# Side-chain substitutions in a nanobody designed against YgiN

The target was the quinol monooxygenase YgiN from Thermoactinomycetaceae.

Target sequence: MNTHFGMYVKFTSHKGKRDLLVKELLTAAKNLQSIEGCLLYIINSSSSDENTVWVTEVWESPEAHKASLLLEESKAAIERAKNLIISVESIELSTIGGKGL

Starting nanobody, numbered sequentially along the chain: EVQLVESGGGVVQPGGSLRLSCAASGSLADFGIAAWYRQAPGKQRELVALILSSRSTKSADSVKGRFTISRVNAKDTVYLQMNSLRPEDTALYYCYMFKDYLPDYEDYWGQGTLVTVSS

Predicted structure:
């Protein structure tokens, strides 16, 4: 039974910068549409914290996730977004399955 | 400040083998990803293979089963074993090392080593 590589990623933005960060993350998600190794990439704004964005990710493998970071479009997105972000935290998961997969 | 020096390139016949080496001037263990890229004349640079600090690997479909990447942290060296070489593997091969530390990253390139597969 095969599992996938999952992540919950918490982005904390600078005050007033969350909407710009969401825009950059949506651009990244659009660029991932053509990437076979990315199975799910969902951007969520926190309902309780105006400076928090959560991203739900599922990848075929940790290697697929790391390969995506090496793309020039991914590096460009990091460069545009890094000044919007105070911190990034992540939780790594073994994704077993579910609706949407 | 990390410098990457590739070696092991050369001219080989189709079906032959080469082993590329990439010596890092700093600690290879600090990099979560090491990789080899290649660029043929007139083409974009493409990822050939990567290896994580866990030793897990991923290779481009065009080289799967033929090329093997490895890393030896004690020697600060990454290798690419290339077997069953084809003329289309002719390219300048670059060593690459990447460390992501969100919200940013750090990366380094070697100067390249030429591989020519003569038909």
């Amino acid at each position: 039974m095969n599992t996938h590589f999952g992540m919950y990623v918490k982005f904390t933005s600078h005050k007033g910068k969350r909407d710009l960060l969401v825009k950059e993350l949506l651009t990244a998600a659009k660029n991932l549409q053509s990437i076979e190794g990315c199975l799910l990439y969902i951007i969520n704004s926190s309902s309780s914290d105006e400076n928090t964005v959560w991203v739900t990710e599922v990848w075929e493998s940790p290697e697929a996730h790391k390969a995506s970071l090496l793309l020039e479009e991914s590096k460009a997105a990091i460069e545009r977004a890094k000044n919007l972000i105070i911190s990034v935290e992540s939780i790594e998961l073994s994704t077993i399955g579910g609706k949407g997969l | 400040e990390v410098q990457l020096v590739e070696s092991g390139g050369g001219v080989v016949q189709p079906g032959g083998s080469l082993r590329l080496s990439c010596a890092a001037s700093g600690s290879l263990a600090d990099f979560g990803i090491a990789a080899w890229y290649r660029q043929a004349p007139g083409k974009q640079r493409e990822l050939v293979a990567l290896i994580l600090s866990s030793r897990s690997t991923k290779s481009a479909d065009s080289v799967k089963g033929r090329f093997t990447i490895s890393r030896v942290n004690a020697k600060d060296t990454v290798y690419l074993q290339m077997n069953s070489l084809r003329p289309e593997d002719t390219a300048l091969y670059y060593c690459y090392m990447f460390k992501d530390y969100l919200p940013d990253y750090e990366d380094y390139w070697g100067q390249g080593t030429l591989v020519t597969v003569s038909s």

All structures and outcomes here came from computed predictions, and no affinity was measured.

## 1. Leu52 to Phe

Leu52, in the nanobody's CDR2, lay against target Pro62, Glu63 and Lys66. Changing it to Phe was predicted to boost binding, and this became the working design. The ring settled on target Glu63 and Ala67, perhaps covering that helix surface better. Binder Ser54 replaced Ser56 as the hydrogen-bond partner of target Glu63, while binder Leu50 lost contact with target Ala67.

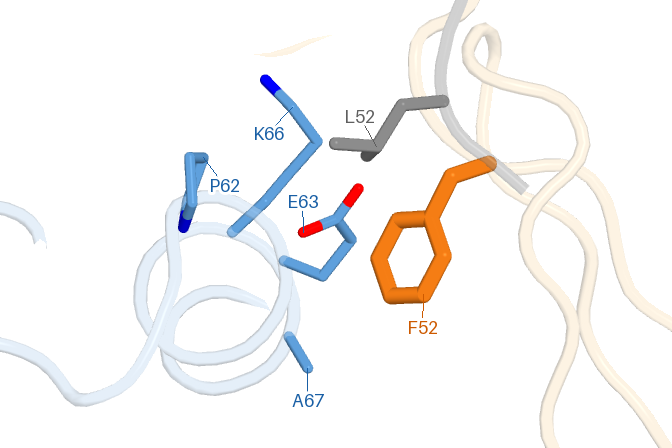
Leu52 (gray) to Phe (orange) is shown beside target Pro62, Glu63, Lys66 and Ala67 (blue). These views use one predicted model apiece and draw its polar contacts as dashes; a bond that most other predictions lack is treated as absent in the text.

## 2. Phe52 to Trp, Phe98 to Ile, Asp104 to Asn

Phe52 touched target Glu63 and Ala67. In CDR3, Phe98 met target Leu69, Leu70 and Lys75, and Asp104 formed a salt bridge with target Lys82, though near the like-charged Glu79. Computed binding fell sharply, and no reliable complex emerged. Crowding, a lost ring or a lost charge could each have been responsible.

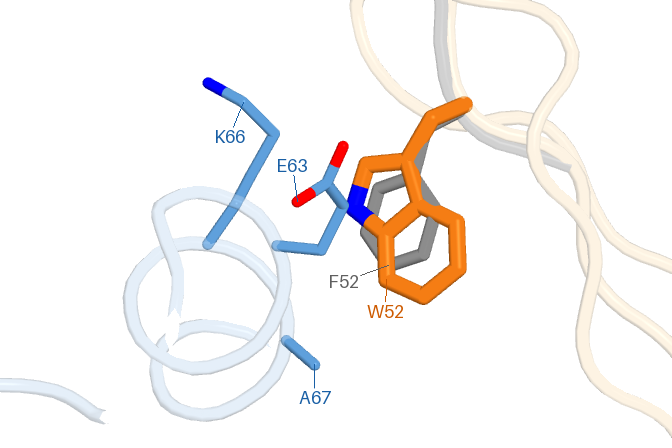
Phe52 to Trp is overlaid on the earlier pose, near target Glu63, Lys66 and Ala67.

## 3. Tyr96 to Glu, Phe98 to Leu

Tyr96 rested on target Leu70 and hydrogen-bonded to target Lys75, beside Phe98 on the Leu69 and Leu70 patch. The calculation strongly disfavored the pair and could not place the nanobody with confidence. Removing both rings probably left those leucines poorly covered.

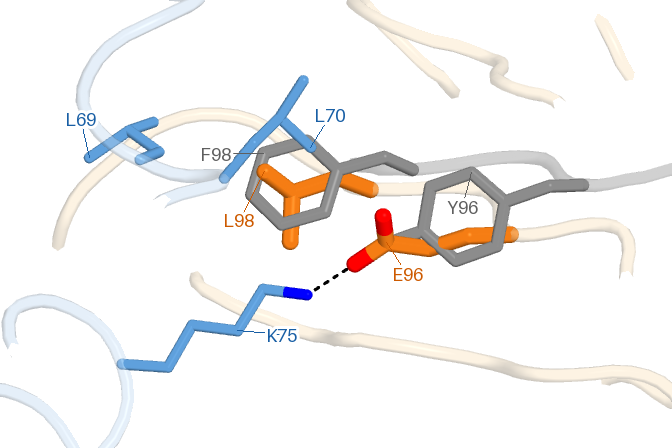
Tyr96 to Glu and Phe98 to Leu appear with target Leu69, Leu70 and Lys75.

## 4. Tyr96 to Arg

This step changed only Tyr96, the partner of target Leu70 and Lys75. Predicted affinity was far lower, with no dependable pose. Arg would bring positive charge near a lysine and, like Glu before it, lacks a ring to cover the leucine.

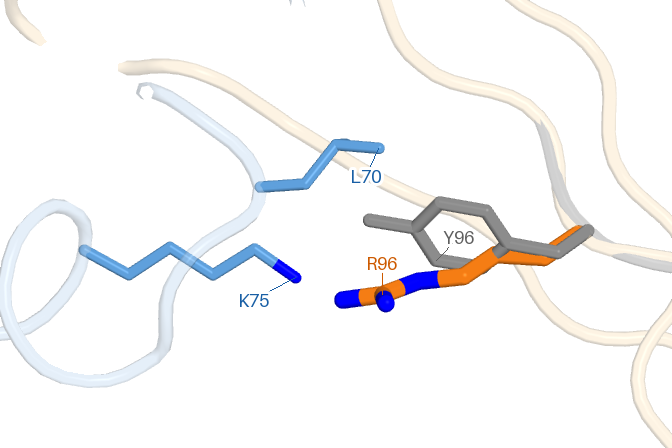
Tyr96 to Arg is overlaid on the earlier pose, near target Leu70 and Lys75.

## 5. Phe52 to Pro, Ser56 to Ile, Tyr105 to Leu

Phe52 sat on target Glu63 and Ala67, Ser56 grazed target Glu63, and Tyr105 in CDR3 leaned on target Lys75 and Ile78. The variant was a much poorer predicted binder, and its placement was uncertain. Proline may have distorted CDR2, but the substitutions could not be judged separately.

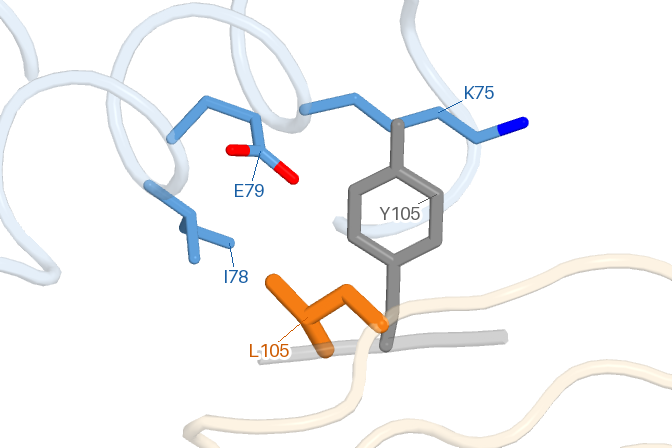
Tyr105 to Leu is shown with target Lys75, Ile78 and Glu79.

## 6. Tyr105 to Phe

Tyr105, against target Lys75 and Ile78, lost only its hydroxyl. This was predicted to diminish binding greatly, and no trustworthy pose remained. The hydroxyl may have served a polar role near target Glu79, although the working design's contacts did not establish one.

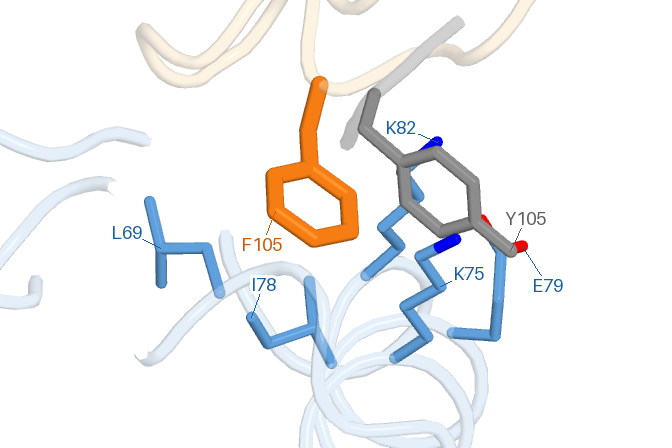
Tyr105 to Phe appears among target Leu69, Lys75, Ile78, Glu79 and Lys82.

## 7. Pro103 to Ile

Pro103, in CDR3, touched Val88 on a target strand. With Ile, computed binding was essentially unchanged, so Pro stayed. Ile also reached Ile85 in a target loop, but that extra nonpolar contact apparently added little.

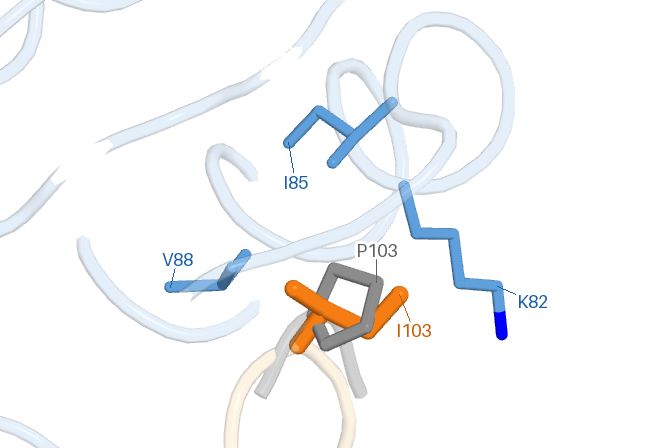
Pro103 to Ile is shown near target Lys82, Ile85 and Val88.

## 8. Gly32 to Asp, Pro103 to Trp

Gly32, in CDR1, only brushed target Lys66, while Pro103 met target Val88. Predicted affinity was higher, and both substitutions entered the working design. Asp32 formed a salt bridge with target Lys66, and Trp103 reached a hydrophobic pocket lined by target Phe11, Leu25, Ile78, Ala81 and Val88. Binder Leu102 also gained contact with target Glu89 and Ser90. Charge pairing, nonpolar burial or both could have helped.

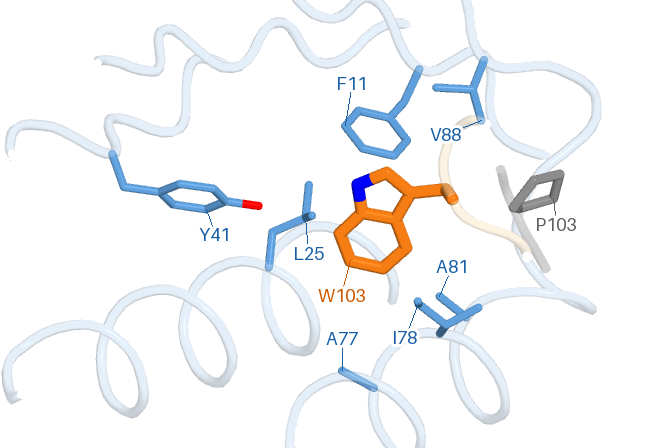
Pro103 to Trp appears among target Phe11, Leu25, Tyr41, Ala77, Ile78, Ala81 and Val88.

## 9. Leu102 to Phe

Leu102 ran along target strand residues Val88, Glu89 and Ser90. The calculation disfavored Phe, and Leu was retained. The ring touched the same residues, so the contacts offered no explanation, though its shape may have suited the strand less well.

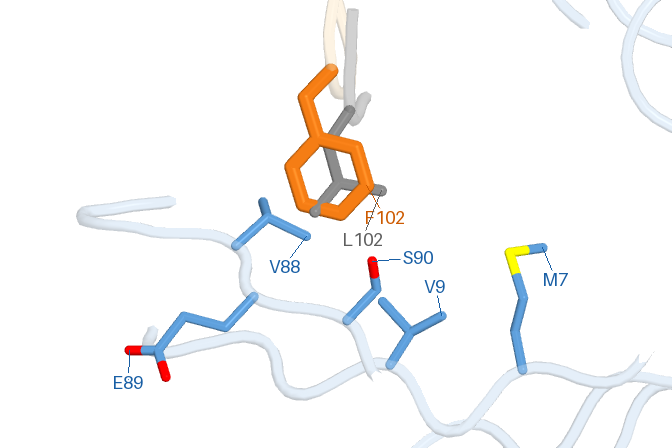
Leu102 to Phe is shown beside target Met7, Val9, Val88, Glu89 and Ser90.

## 10. Ile33 to Leu, Leu102 to Tyr

Ile33, in CDR1, rested on target Lys66 and Leu70, and Leu102 on target Val88 through Ser90. Computed binding went down steeply. Leu33 kept its partners, whereas Tyr102 lost target Glu89. A ring at 102 again looked unhelpful, but the altered branching at 33 may also have contributed.

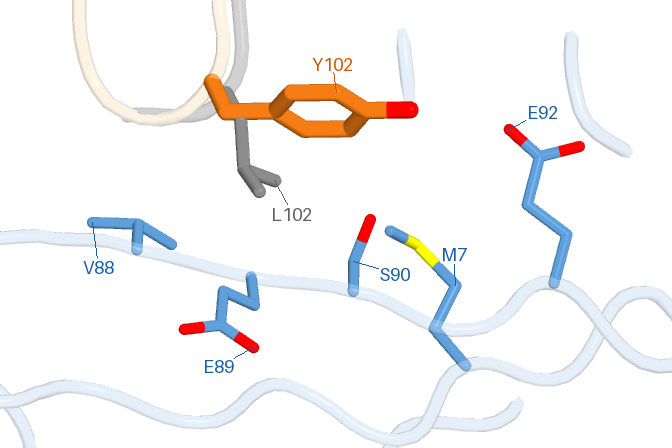
Leu102 to Tyr appears with target Met7, Val88, Glu89, Ser90 and Glu92.

## 11. Ile33 to Val, Trp103 to Phe

Ile33 contacted target Lys66 and Leu70, while Trp103 occupied the hydrophobic pocket. Predicted affinity held about level, and neither substitution was kept. Val33 only skimmed its partners, Phe103 retained the pocket contacts and added target Ile85, and binder Phe52 gained target Lys66. A smaller ring seemed adequate for the pocket.

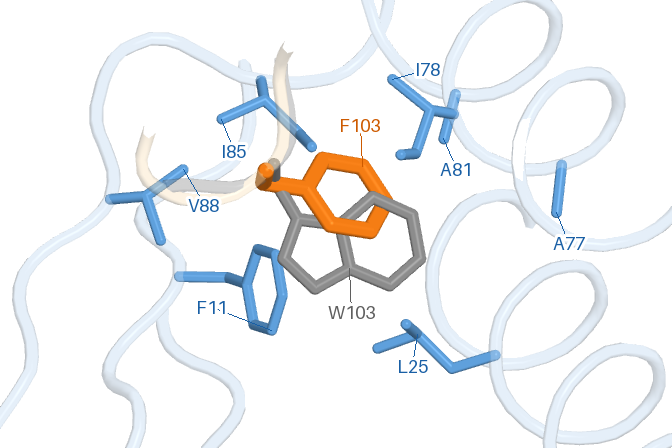
Trp103 to Phe is shown among target Phe11, Leu25, Ala77, Ile78, Ala81, Ile85 and Val88.

## 12. Phe98 to Tyr, Asp100 to Leu

Phe98 covered target Leu69 and Leu70, and Asp100 touched target Leu69 and made a salt bridge with target Lys66. The result was a far poorer predicted binder. Tyr98 added a hydrogen bond to the backbone of target Leu69, while Leu100 kept its neighbors but lost the salt bridge. That loss was a plausible cause, though it was not isolated.

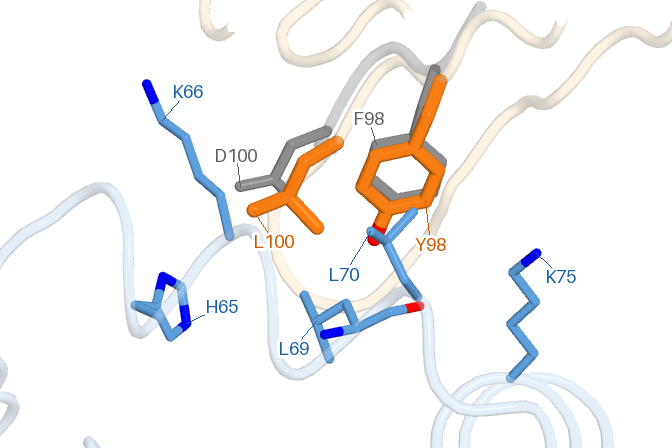
Phe98 to Tyr and Asp100 to Leu appear with target His65, Lys66, Leu69, Leu70 and Lys75.

## 13. Trp103 to Ile, Asp107 to Glu

Trp103 filled the pocket, and Asp107 in CDR3 paired with target Lys75. The calculation was largely indifferent, so the working design stood. Glu107 preserved the salt bridge, but Ile103 reached only target Ile85 and Val88. Binder Leu102 lost target Glu89 and Ser90, while binder Phe52 gained target Lys66. Unless Glu107 compensated, pocket filling mattered less than it appeared, hinting that Asp32 had helped in step 8.

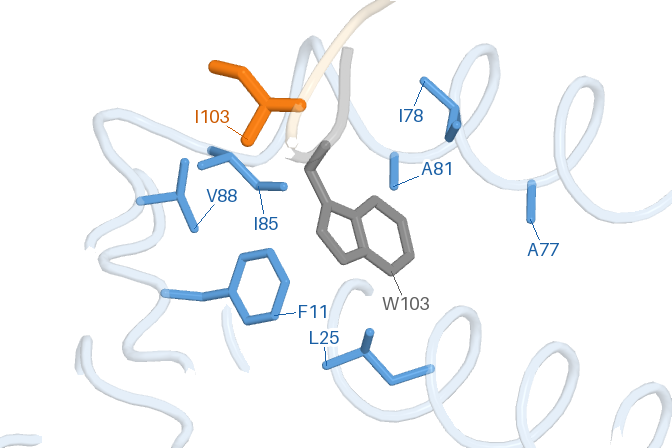
Trp103 to Ile is shown among target Phe11, Leu25, Ala77, Ile78, Ala81, Ile85 and Val88.

## 14. Ala34 to Leu, Lys58 to Arg, Asp107 to Glu

Neither Ala34 in CDR1 nor Lys58 in CDR2 had a steady target contact, while Asp107 paired with target Lys75. Computed binding went up, and all three substitutions were carried forward. Leu34 made no stable contact either, Arg58 lightly touched target Glu63, Ala64 and Ala67, and Glu107 kept the salt bridge. These modest differences did not reveal which substitution helped.

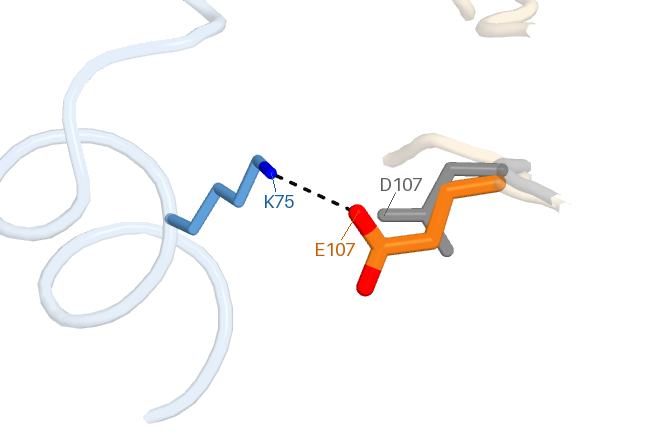
Asp107 to Glu appears beside target Lys75.

## 15. Phe52 to Leu

Phe52, on target Glu63 and Ala67, reverted to its starting residue. This was predicted to diminish binding, so Phe stayed. Leu met target Glu63 and Lys66 but missed Ala67. Binder Ser56 and Arg58 moved closer to target Glu63 and Ala67, respectively, apparently without making up for the ring, in agreement with step 1.

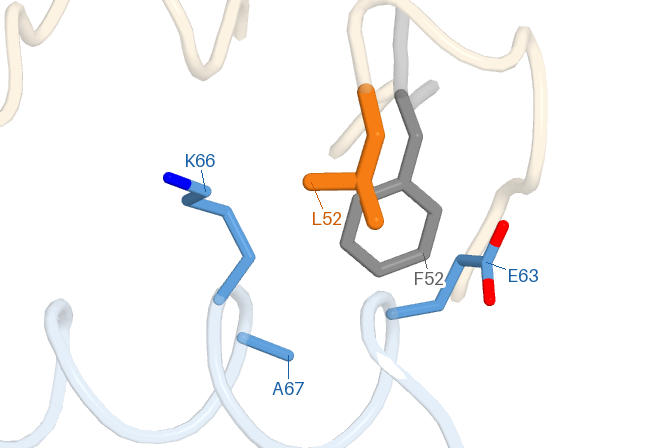
Phe52 to Leu is shown with target Glu63, Lys66 and Ala67.

## 16. Ile33 to Phe

Ile33 lay against target Lys66 and Leu70. With Phe there, predicted affinity was much lower. The ring kept both partners, but binder Phe98 lost target Leu70, suggesting that the added bulk displaced a useful neighbor.

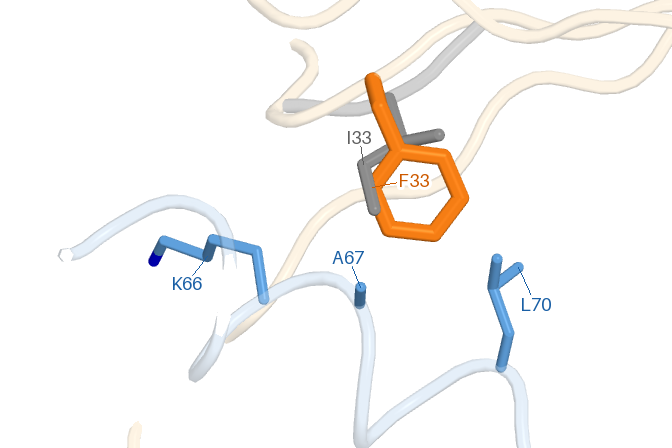
Ile33 to Phe appears near target Lys66, Ala67 and Leu70.

## 17. Ile33 to Val

The same Ile33, beside target Lys66 and Leu70, was shortened by one carbon. Computed binding hardly moved, and Ile was retained. Val made only glancing contact, so a compact, beta-branched shape may have mattered more here than tight packing.

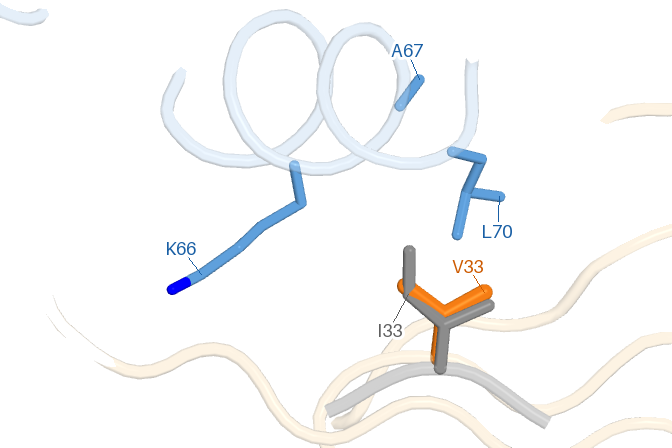
Ile33 to Val is shown near target Lys66, Ala67 and Leu70.

## 18. Phe52 to Lys, Leu102 to Met

Phe52 covered target Glu63 and Ala67, and Leu102 followed target Val88 through Ser90. The calculation heavily disfavored this pair and gave no convincing complex. Both flexible side chains may have packed less firmly, and Lys52 would also have put positive charge near target Lys66.

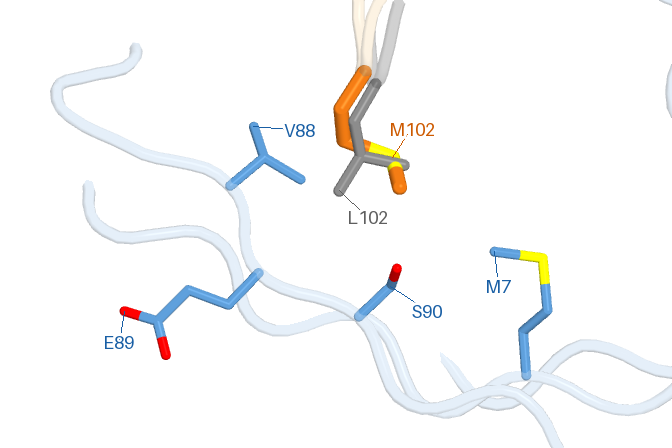
Leu102 to Met appears with target Met7, Val88, Glu89 and Ser90.

## 19. Tyr101 to Leu

Tyr101, in CDR3, had no persistent contact with the target. The Leu variant was a better predicted binder and became the working design. Leu101 made no lasting contact either, so the interface did not explain the gain; an effect on loop shape was one possibility.

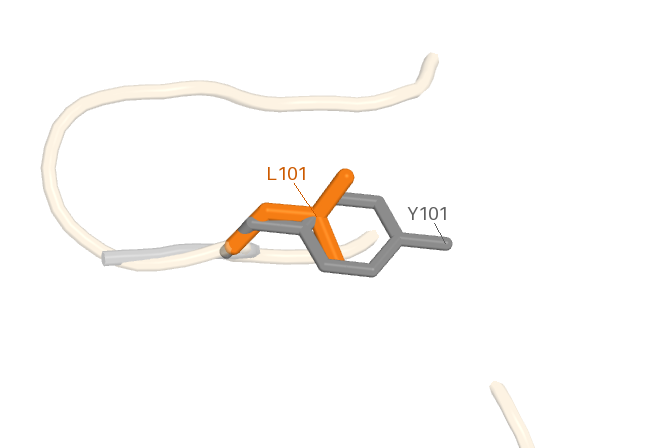
Tyr101 to Leu is shown with no target residue close enough to draw.

## What the predictions favor against YgiN

The best design came from step 19, with a confidently modelled interface and far higher predicted affinity than the start. It carried Asp32, Leu34, Phe52, Arg58, Leu101, Trp103 and Glu107.

Final nanobody sequence: EVQLVESGGGVVQPGGSLRLSCAASGSLADFDILAWYRQAPGKQRELVALIFSSRSTRSADSVKGRFTISRVNAKDTVYLQMNSLRPEDTALYYCYMFKDLLWDYEEYWGQGTLVTVSS

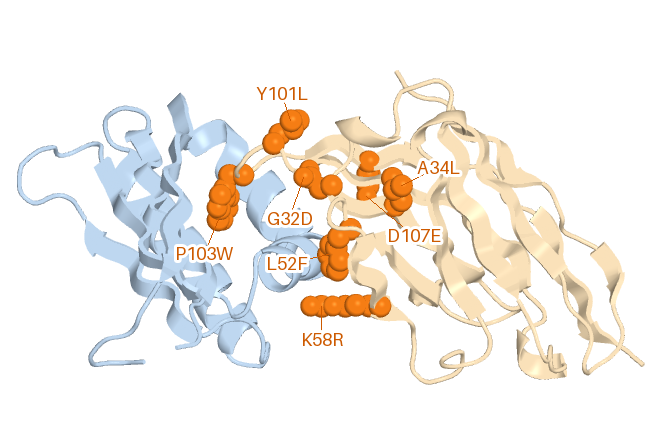
The final complex is shown with the target in pale blue, the binder in pale orange and the side chains that differ from the start as orange spheres.

On the target's helical surface from Glu63 to Leu70, the predictions favored binder Phe52 over Ala67, compact Ile or Val at 33, and the rings of Tyr96 and Phe98 against the leucines. Acidic binder residues answered the target's lysines: Asp32 and Asp100 at Lys66, Asp104 at Lys82, and Asp or Glu107 at Lys75. Binder Tyr105 appeared to need its hydroxyl, which hydrogen-bonded to target Glu79 in the final model. Leu suited binder position 102 along the target strand, while 103 accepted Trp, Phe or Ile, with only the rings reaching deep into the pocket.

The clearest things to avoid, by these predictions, were Arg at binder position 96, Phe at 33, 102 or 105, and Leu at 52. Removing Phe98, Asp100 or Asp104 also looked risky, although each was changed only alongside other substitutions.